# Mutating an antibody Fv against the PpiC domain of mouse Pin1

The target was the PpiC domain of mouse peptidyl-prolyl cis-trans isomerase NIMA-interacting 1 (Pin1): PAKVRCSHLLVKHSQSRRPSSWRQEKITRSKEEALELINGYIQKIKSGEEDFESLASQFSDCSSAKARGDLGPFSRGQMQKPFEDASFALRTGEMSGPVFTDSGIHIILRTE

The starting antibody Fv was: VH: EVTLKESGPALVKPTQTLTLTCTFSGFSRSTKKLGFGWIRQPPGKALEWLANIFKNDNKHYNPSLKNRLTISKDTSKNQVVLTMTNMDPVDTATYYCARVRLLSFLVWGQGTMVTVSS VL: DIQMTQSPSSLSASVGDRVTITCLASEDIYIMLAWYQQKPGKAPKLLIYAANRLQSGVPSRFSGSGSGTDYTLTISSLQPEDFATYYCQQSRSSPRTFGGGTKVEIK

A model of the two together, with the target as the first chain:
Amino acid sequence: PAKVRCSHLLVKHSQSRRPSSWRQEKITRSKEEALELINGYIQKIKSGEEDFESLASQFSDCSSAKARGDLGPFSRGQMQKPFEDASFALRTGEMSGPVFTDSGIHIILRTE
Amino acid sequence: EVTLKESGPALVKPTQTLTLTCTFSGFSRSTKKLGFGWIRQPPGKALEWLANIFKNDNKHYNPSLKNRLTISKDTSKNQVVLTMTNMDPVDTATYYCARVRLLSFLVWGQGTMVTVSS
Amino acid sequence: DIQMTQSPSSLSASVGDRVTITCLASEDIYIMLAWYQQKPGKAPKLLIYAANRLQSGVPSRFSGSGSGTDYTLTISSLQPEDFATYYCQQSRSSPRTFGGGTKVEIK
């Protein structure tokens, strides 16, 4: 497809490009701890304990948390390459595993 | 707003099986896909989690009680049922059902006191 | 299992006082923490979720803070209706576990 629409949940860590967010002025968790959190969120979503949008709203380090993680539609060339590749490989309704970018570690849900 | 009400026997003899029913009611756009849990509280003591049943019918049990607990959900009857086998006087407690949301127990029933004695 | 240690176990305070209650987790719970209020003879009521998010309908004098293993519930100006026992509860991992409770008595 020429465009996809995705939501994401971002967990930042101390090595992120900007280790701060609306949740925390200074993010000190390690990259390993961030991955552990991401895996925990994946488990909670897969088990049905919570849905993606609820976790993104509560815990994502991206300002898109206010929109339940929605980033709107985008084309190739607009996102960091690992994020783009993961997003375009998903079918609509499908969720990624952990995706690493300079921003941190993402879970991506393709919505369109 | 969803409301919850527990029902079941007030008195159970040791070794018997306890069956508790949580009836939920009220209008909600998410009523079809609701998560629920059971929590108990012995008199004068802290809260203890027993089991959750999630919207996709996955079930989690307190491992210290896992062999004794069964949780199920029947959305056609608006019910969540907890079964606990081999009751003992130490199981005397108020039993609560609750709606699970926000990783929390968002709405609680009023509770039902269950006494286990001869 | 993640153990939740709540302190103090009880306290007495006057109307208008600032009250703080602490909850320590045996390992990092990554703000996956809720606070509940329980009045005598009643079911618990959710006050705070995700460590610092105020549940709808809860008075603004209640607030939560903390991260990692250390969490705090604060009542900024204690009211007579705040006589209750307060519980924290972690949701990072199964089994979900509660603190032992803090009984708040009004002088």

Numbering is sequential along each chain. Antibody residues carry VH or VL, and all others belong to the target. Both the structures and their effects on binding were computed, with nothing measured.

The site joined a helical surface, including Leu37, Tyr41, Lys44 and Phe59, to an acidic loop running from Gly48 to Asp51, with Arg23 on a separate loop. At the start, CDR-H2 lay along Lys46 to Glu49, VH Leu103 packed between the acidic loop and the helices, and several VL residues gathered around Phe59. Each mutant was built on, and compared with, the best design so far, the incumbent.

1. We begin with VL Y30F/M32W. VL Tyr30 rested on Leu37, and VL Met32 on Tyr41, Lys44 and Phe59. Computed binding went down sharply. The antibody could not be placed reliably, leaving no contacts to interpret. Tryptophan may have been too bulky, although the lost tyrosine hydroxyl could also have mattered.

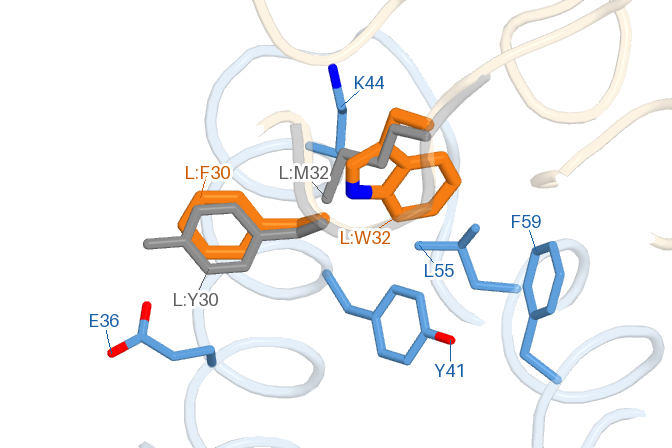
VL Y30F/M32W near Tyr41, Lys44 and Phe59, with the old binder laid onto the new pose, old side chains in gray, new ones in orange and target residues in blue. Here and below, any dashes link polar atoms that lie close in one sampled model; the discussion ignores those that don't recur across predictions.

2. VH K32R/VL I31P changed a lysine with no stable target contact and an isoleucine lying against Arg23 and Phe59. The pair was predicted to impair binding. VL Pro31 only grazed those residues, and the salt bridge from VH Lys55 to Asp51 disappeared. Proline probably covered the patch poorly, though neither mutation was tested alone.

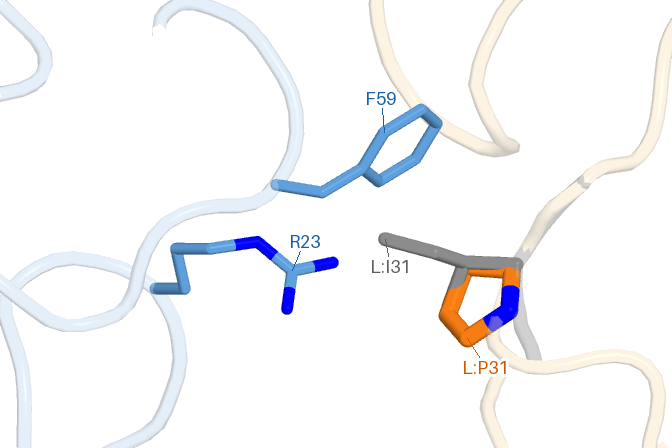
VL I31P beside Arg23 and Phe59.

3. In VH N58D/VL A50Y/VL S91D, the original asparagine hydrogen-bonded to the Ser47 backbone, the alanine touched Phe59, and the serine's backbone bonded to Lys44. The combination was predicted to be damaging. VL Tyr50 gained a hydrogen bond to Glu50, and VL Asp91 a salt bridge to Lys44. However, that aspartate sat near the like charge of Glu49, and VH Asp58 lost the Ser47 bond. These costs may have outweighed the gains.

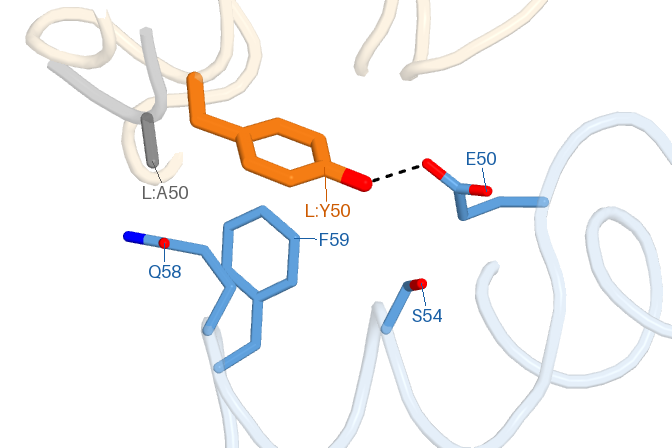
VL A50Y among Glu50, Ser54, Gln58 and Phe59.

4. VL M32Y altered only the methionine that lay against Tyr41, Lys44 and Phe59. It was predicted to impair binding severely, and no dependable pose emerged. Together with the tryptophan mutant, this suggested that the space suited a flexible chain better than a large, rigid ring.

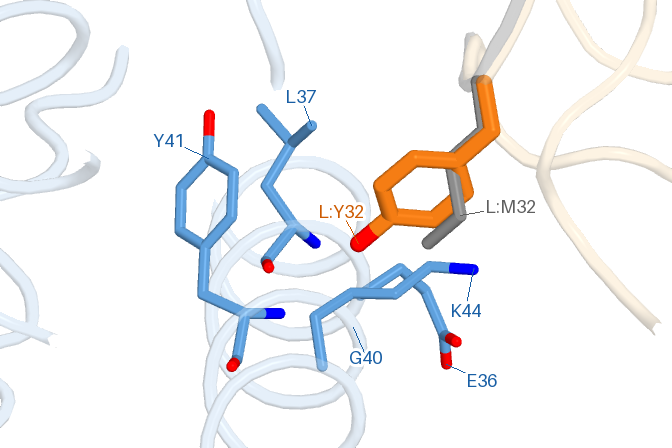
VL M32Y near Leu37, Tyr41 and Lys44, with the old binder laid onto the new pose.

5. VH K55R/VL N52D replaced a lysine that touched Gly48 and paired with Asp51, and an asparagine with no settled contact. Computed binding went up, and this mutant became the incumbent. VH Arg55 kept the Gly48 contact but lost the salt bridge. VL Asp52 formed one with Arg23, which also bonded to the VL Ala50 backbone. Engaging Arg23 was a plausible source of the gain, but the mutations were not separated.

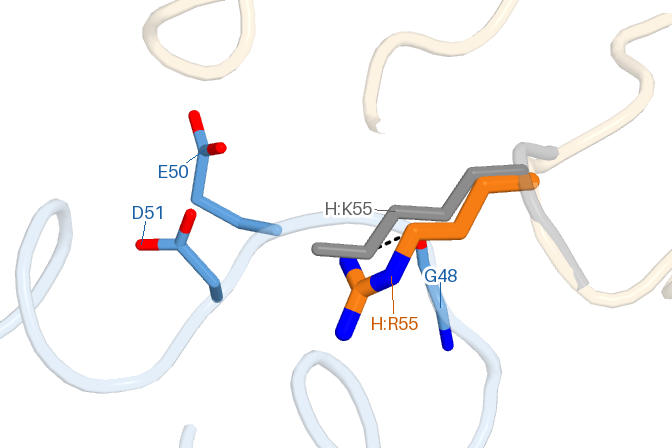
VH K55R beside Gly48, Glu50 and Asp51.

6. Next came VH K33R/VL I31F/VL Q55Y. Of the old residues, only VL Ile31 consistently touched the target, at Arg23 and Phe59. The mutant was predicted to improve binding greatly, and all three mutations were carried forward. VL Phe31 covered Gln24 as well as both earlier partners, and VL Ala50 reached Gln58. The other two new residues made no lasting contact, so the broader ring was a likely, though unproven, explanation.

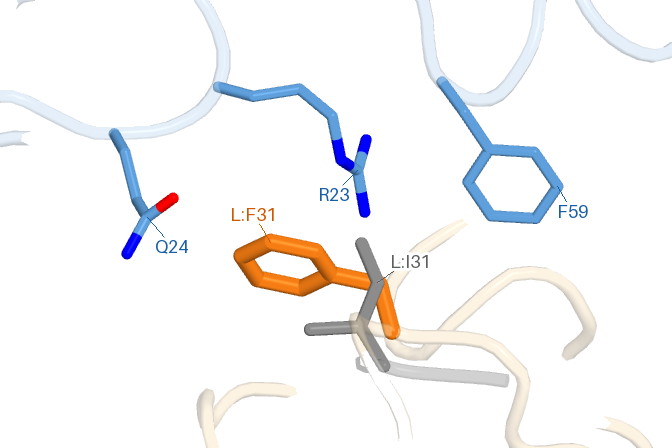
VL I31F beside Arg23, Gln24 and Phe59.

7. VH N56Q lengthened an asparagine that had bonded to the Lys46 and Ser47 backbone at the start but had no stable contact in this incumbent. It was predicted to be tolerated, with essentially no change, and the incumbent stayed. VH Gln56 merely brushed Lys46, so apparently little was gained or lost.

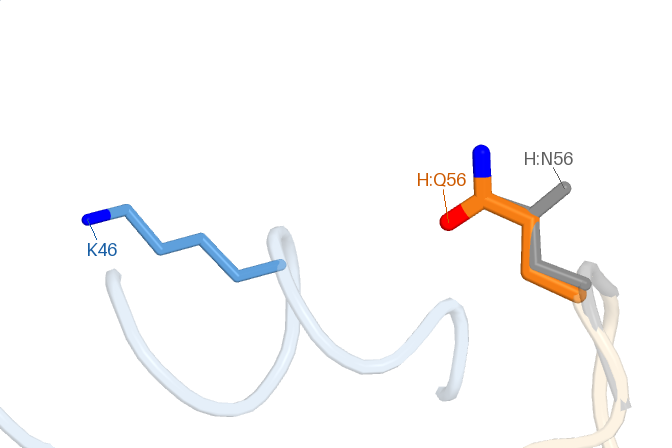
VH N56Q beside Lys46.

8. VL F31N put a small amide in place of the ring covering Arg23, Gln24 and Phe59. Computed binding went down. VL Asn31 scarcely reached Arg23 and Phe59, and Arg23 lost its bonds to VL Ala50 and VL Asp52. The ring may therefore have helped hold Arg23 in position for its other partners.

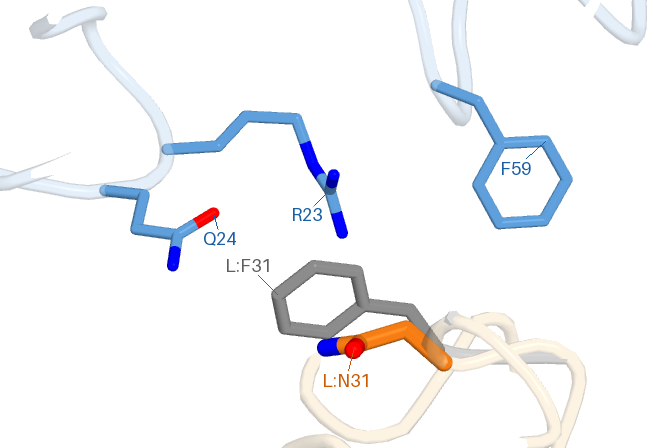
VL F31N beside Arg23, Gln24 and Phe59.

9. VH R101K/VL F31P replaced the same ring, along with an arginine then in light contact with Glu50, Asp51 and Ser54. This was predicted to be damaging. VH Lys101 only grazed Glu50, VL Pro31 made little contact, and the same two Arg23 bonds vanished. The resemblance to the asparagine mutant pointed to the missing ring, without excluding a cost from the lysine.

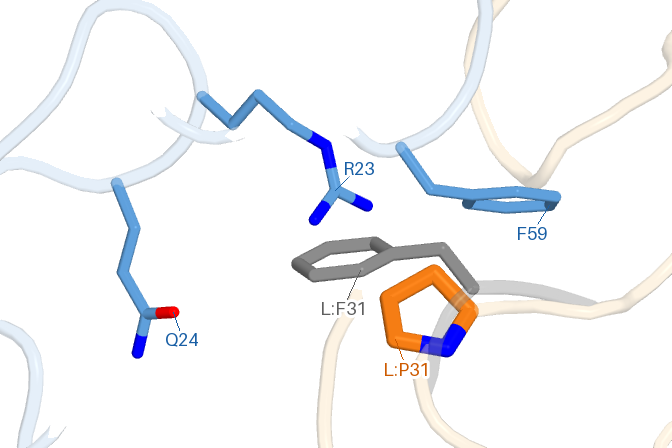
VL F31P beside Arg23, Gln24 and Phe59.

10. VH H60R changed a histidine that skimmed Ser47 and Glu49. The mutation was predicted to be advantageous and joined the incumbent. VH Arg60 itself hardly touched Ser47, so its own contacts did not explain the result. Elsewhere, VH Phe54 gained packing against Ser47 and VL Tyr30 against Arg29, perhaps through a small shift in pose.

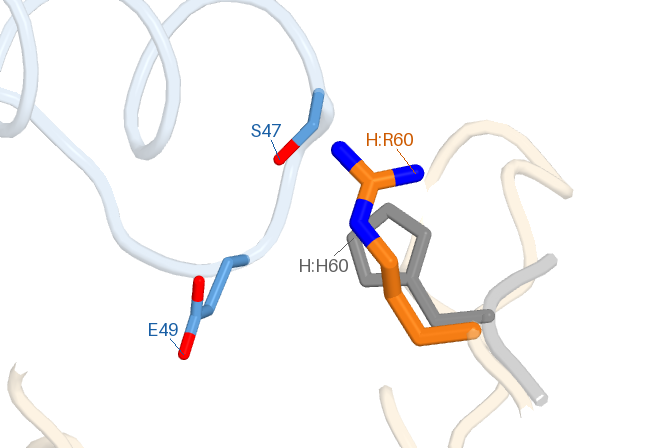
VH H60R near Ser47 and Glu49.

11. VH F54E/N56Q replaced a ring lying across Ser47, Gly48 and Glu49, and an asparagine that once again bonded to the Lys46 and Ser47 backbone. The mutant was predicted to impair binding. VH Glu54 brought negative charge close to Glu49, VH Gln56 lost the backbone bonds, and VH Leu103 lost some packing. Repulsion and poorer fit probably outweighed new bonds from VH Arg55 and VH Arg101.

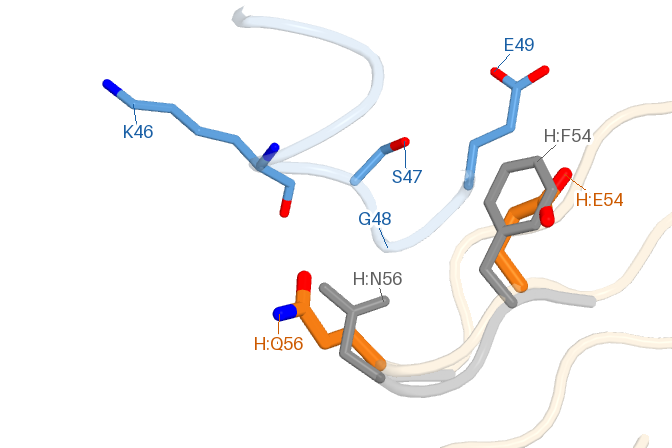
VH F54E/N56Q along Lys46, Ser47, Gly48 and Glu49.

12. VH N56Q/VL D52N changed that backbone-binding asparagine and the aspartate paired with Arg23. Computed binding went down. VH Gln56 held no stable contact and VL Asn52 only brushed Arg23, although VH Arg33 and VH Arg55 gained salt bridges to Asp51. Either lost interaction could have contributed.

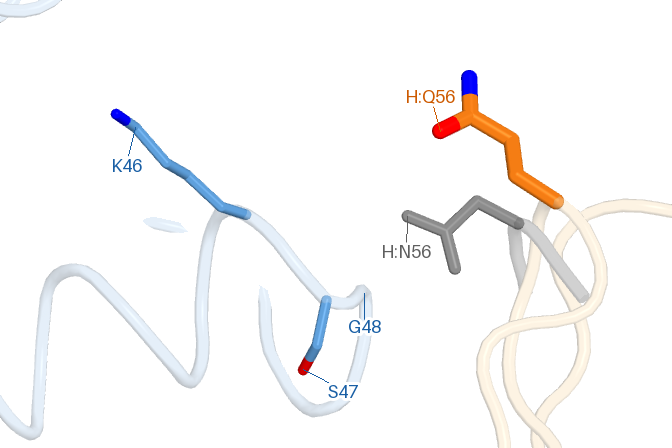
VH N56Q near Lys46, Ser47 and Gly48.

13. VH N56M/R101G removed the same asparagine and an arginine that now paired with Asp51. The pair was predicted to be damaging. VH Met56 found no regular partner, VH Gly101 scarcely met Glu50, and VL Asp52 lost its salt bridge. VH Arg33 took over at Asp51, apparently without making up for the missing polar contacts.

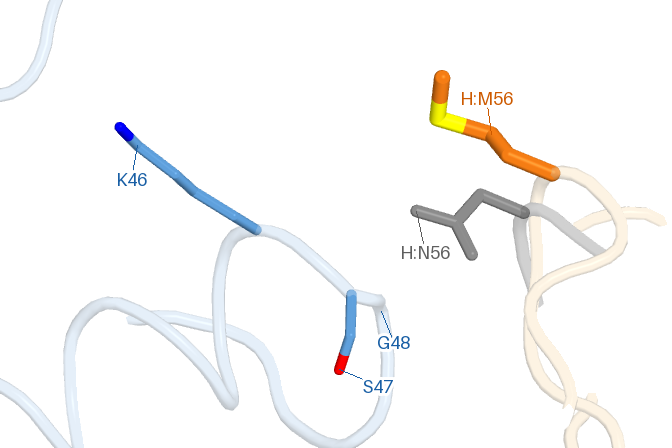
VH N56M near Lys46, Ser47 and Gly48.

14. VH N56E, on its own, exchanged the amide bonded to Lys46 and Ser47 for a longer acid. Computed binding went down slightly. VH Glu56 made no persistent contact, and VH Leu103 lost its Lys44 packing and its backbone bond to Glu50. New bonds from VH Arg55 to the Ile45 and Lys46 backbone, and from VH Arg60 to Glu49, may have softened the loss.

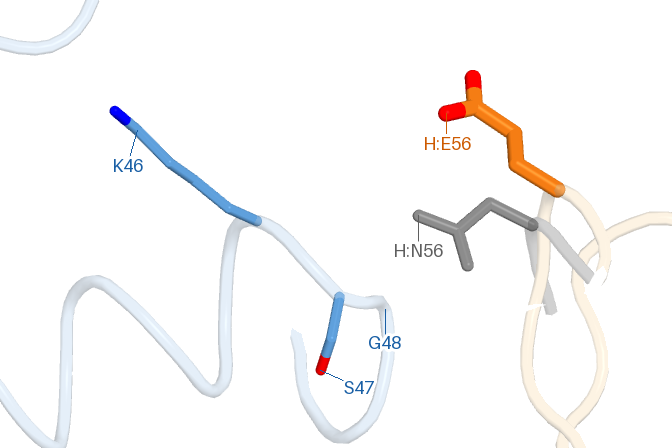
VH N56E near Lys46, Ser47 and Gly48.

15. VL F31Q/D52N replaced both the ring on Arg23, Gln24 and Phe59 and the aspartate paired with Arg23. It was predicted to be tolerated, with binding about level, and the incumbent was kept. VL Asn52 had no stable contact, but VL Gln31 hydrogen-bonded to Arg23, and VH Arg55 paired with Asp51. Glutamine's extra length may have allowed a bond that asparagine had missed at VL position 31.

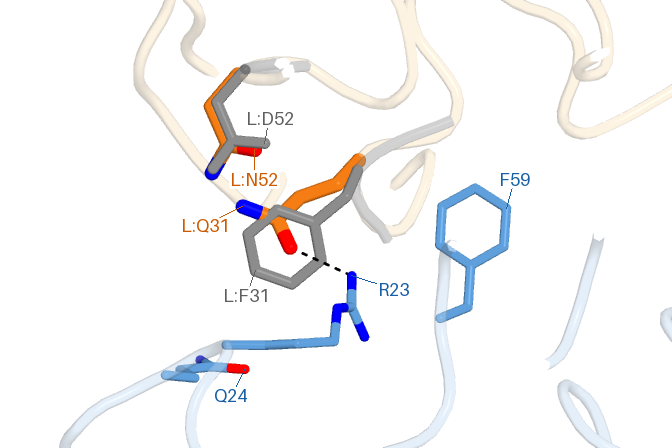
VL F31Q/D52N beside Arg23, Gln24 and Phe59.

The best design overall was mutant 10, carrying VH K33R/K55R/H60R and VL I31F/N52D/Q55Y. Its interface was modelled with confidence, and its predicted binding was far better than that of the starting Fv.

Its sequence was: VH: EVTLKESGPALVKPTQTLTLTCTFSGFSRSTKRLGFGWIRQPPGKALEWLANIFRNDNKRYNPSLKNRLTISKDTSKNQVVLTMTNMDPVDTATYYCARVRLLSFLVWGQGTMVTVSS VL: DIQMTQSPSSLSASVGDRVTITCLASEDIYFMLAWYQQKPGKAPKLLIYAADRLYSGVPSRFSGSGSGTDYTLTISSLQPEDFATYYCQQSRSSPRTFGGGTKVEIK

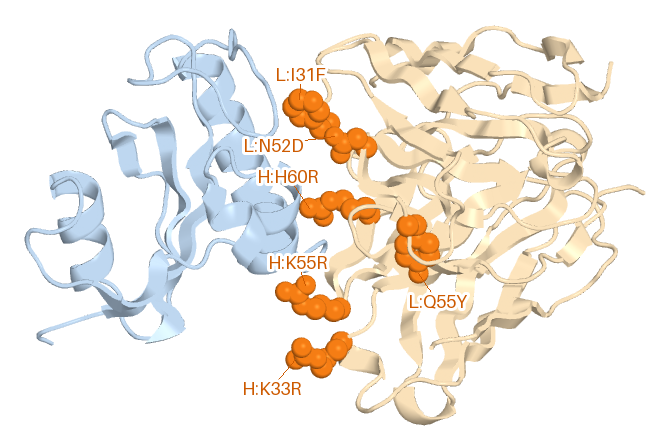
The whole final complex, with the target in pale blue, the binder in pale orange and side chains that differ from the start as orange spheres.

So what did this target want from a binder? Around Arg23 and Phe59, the predictions favored phenylalanine at VL position 31, with VL Asp52 nearby to pair with the arginine. That salt bridge was not indispensable, since VL Gln31 with VL Asn52 did about as well. Against Tyr41 and Phe59, they favored the flexible VL Met32.

Along Lys46 to Asp51, the favored design kept the ring of VH Phe54 and the short amides of VH Asn56 and VH Asn58, which bonded to the target backbone. VH Arg101 and VL Arg96 met the acidic loop, and arginine was preferred to histidine at VH position 60. VH Leu103 packed centrally, although, like VL Arg96, it was never varied.

The predictions argued against large aromatics at VL position 32, asparagine at VL position 31 and, mildly, glutamate at VH position 56. Less directly, because other mutations came with them, they also argued against proline at VL position 31 and acids placed next to Glu49.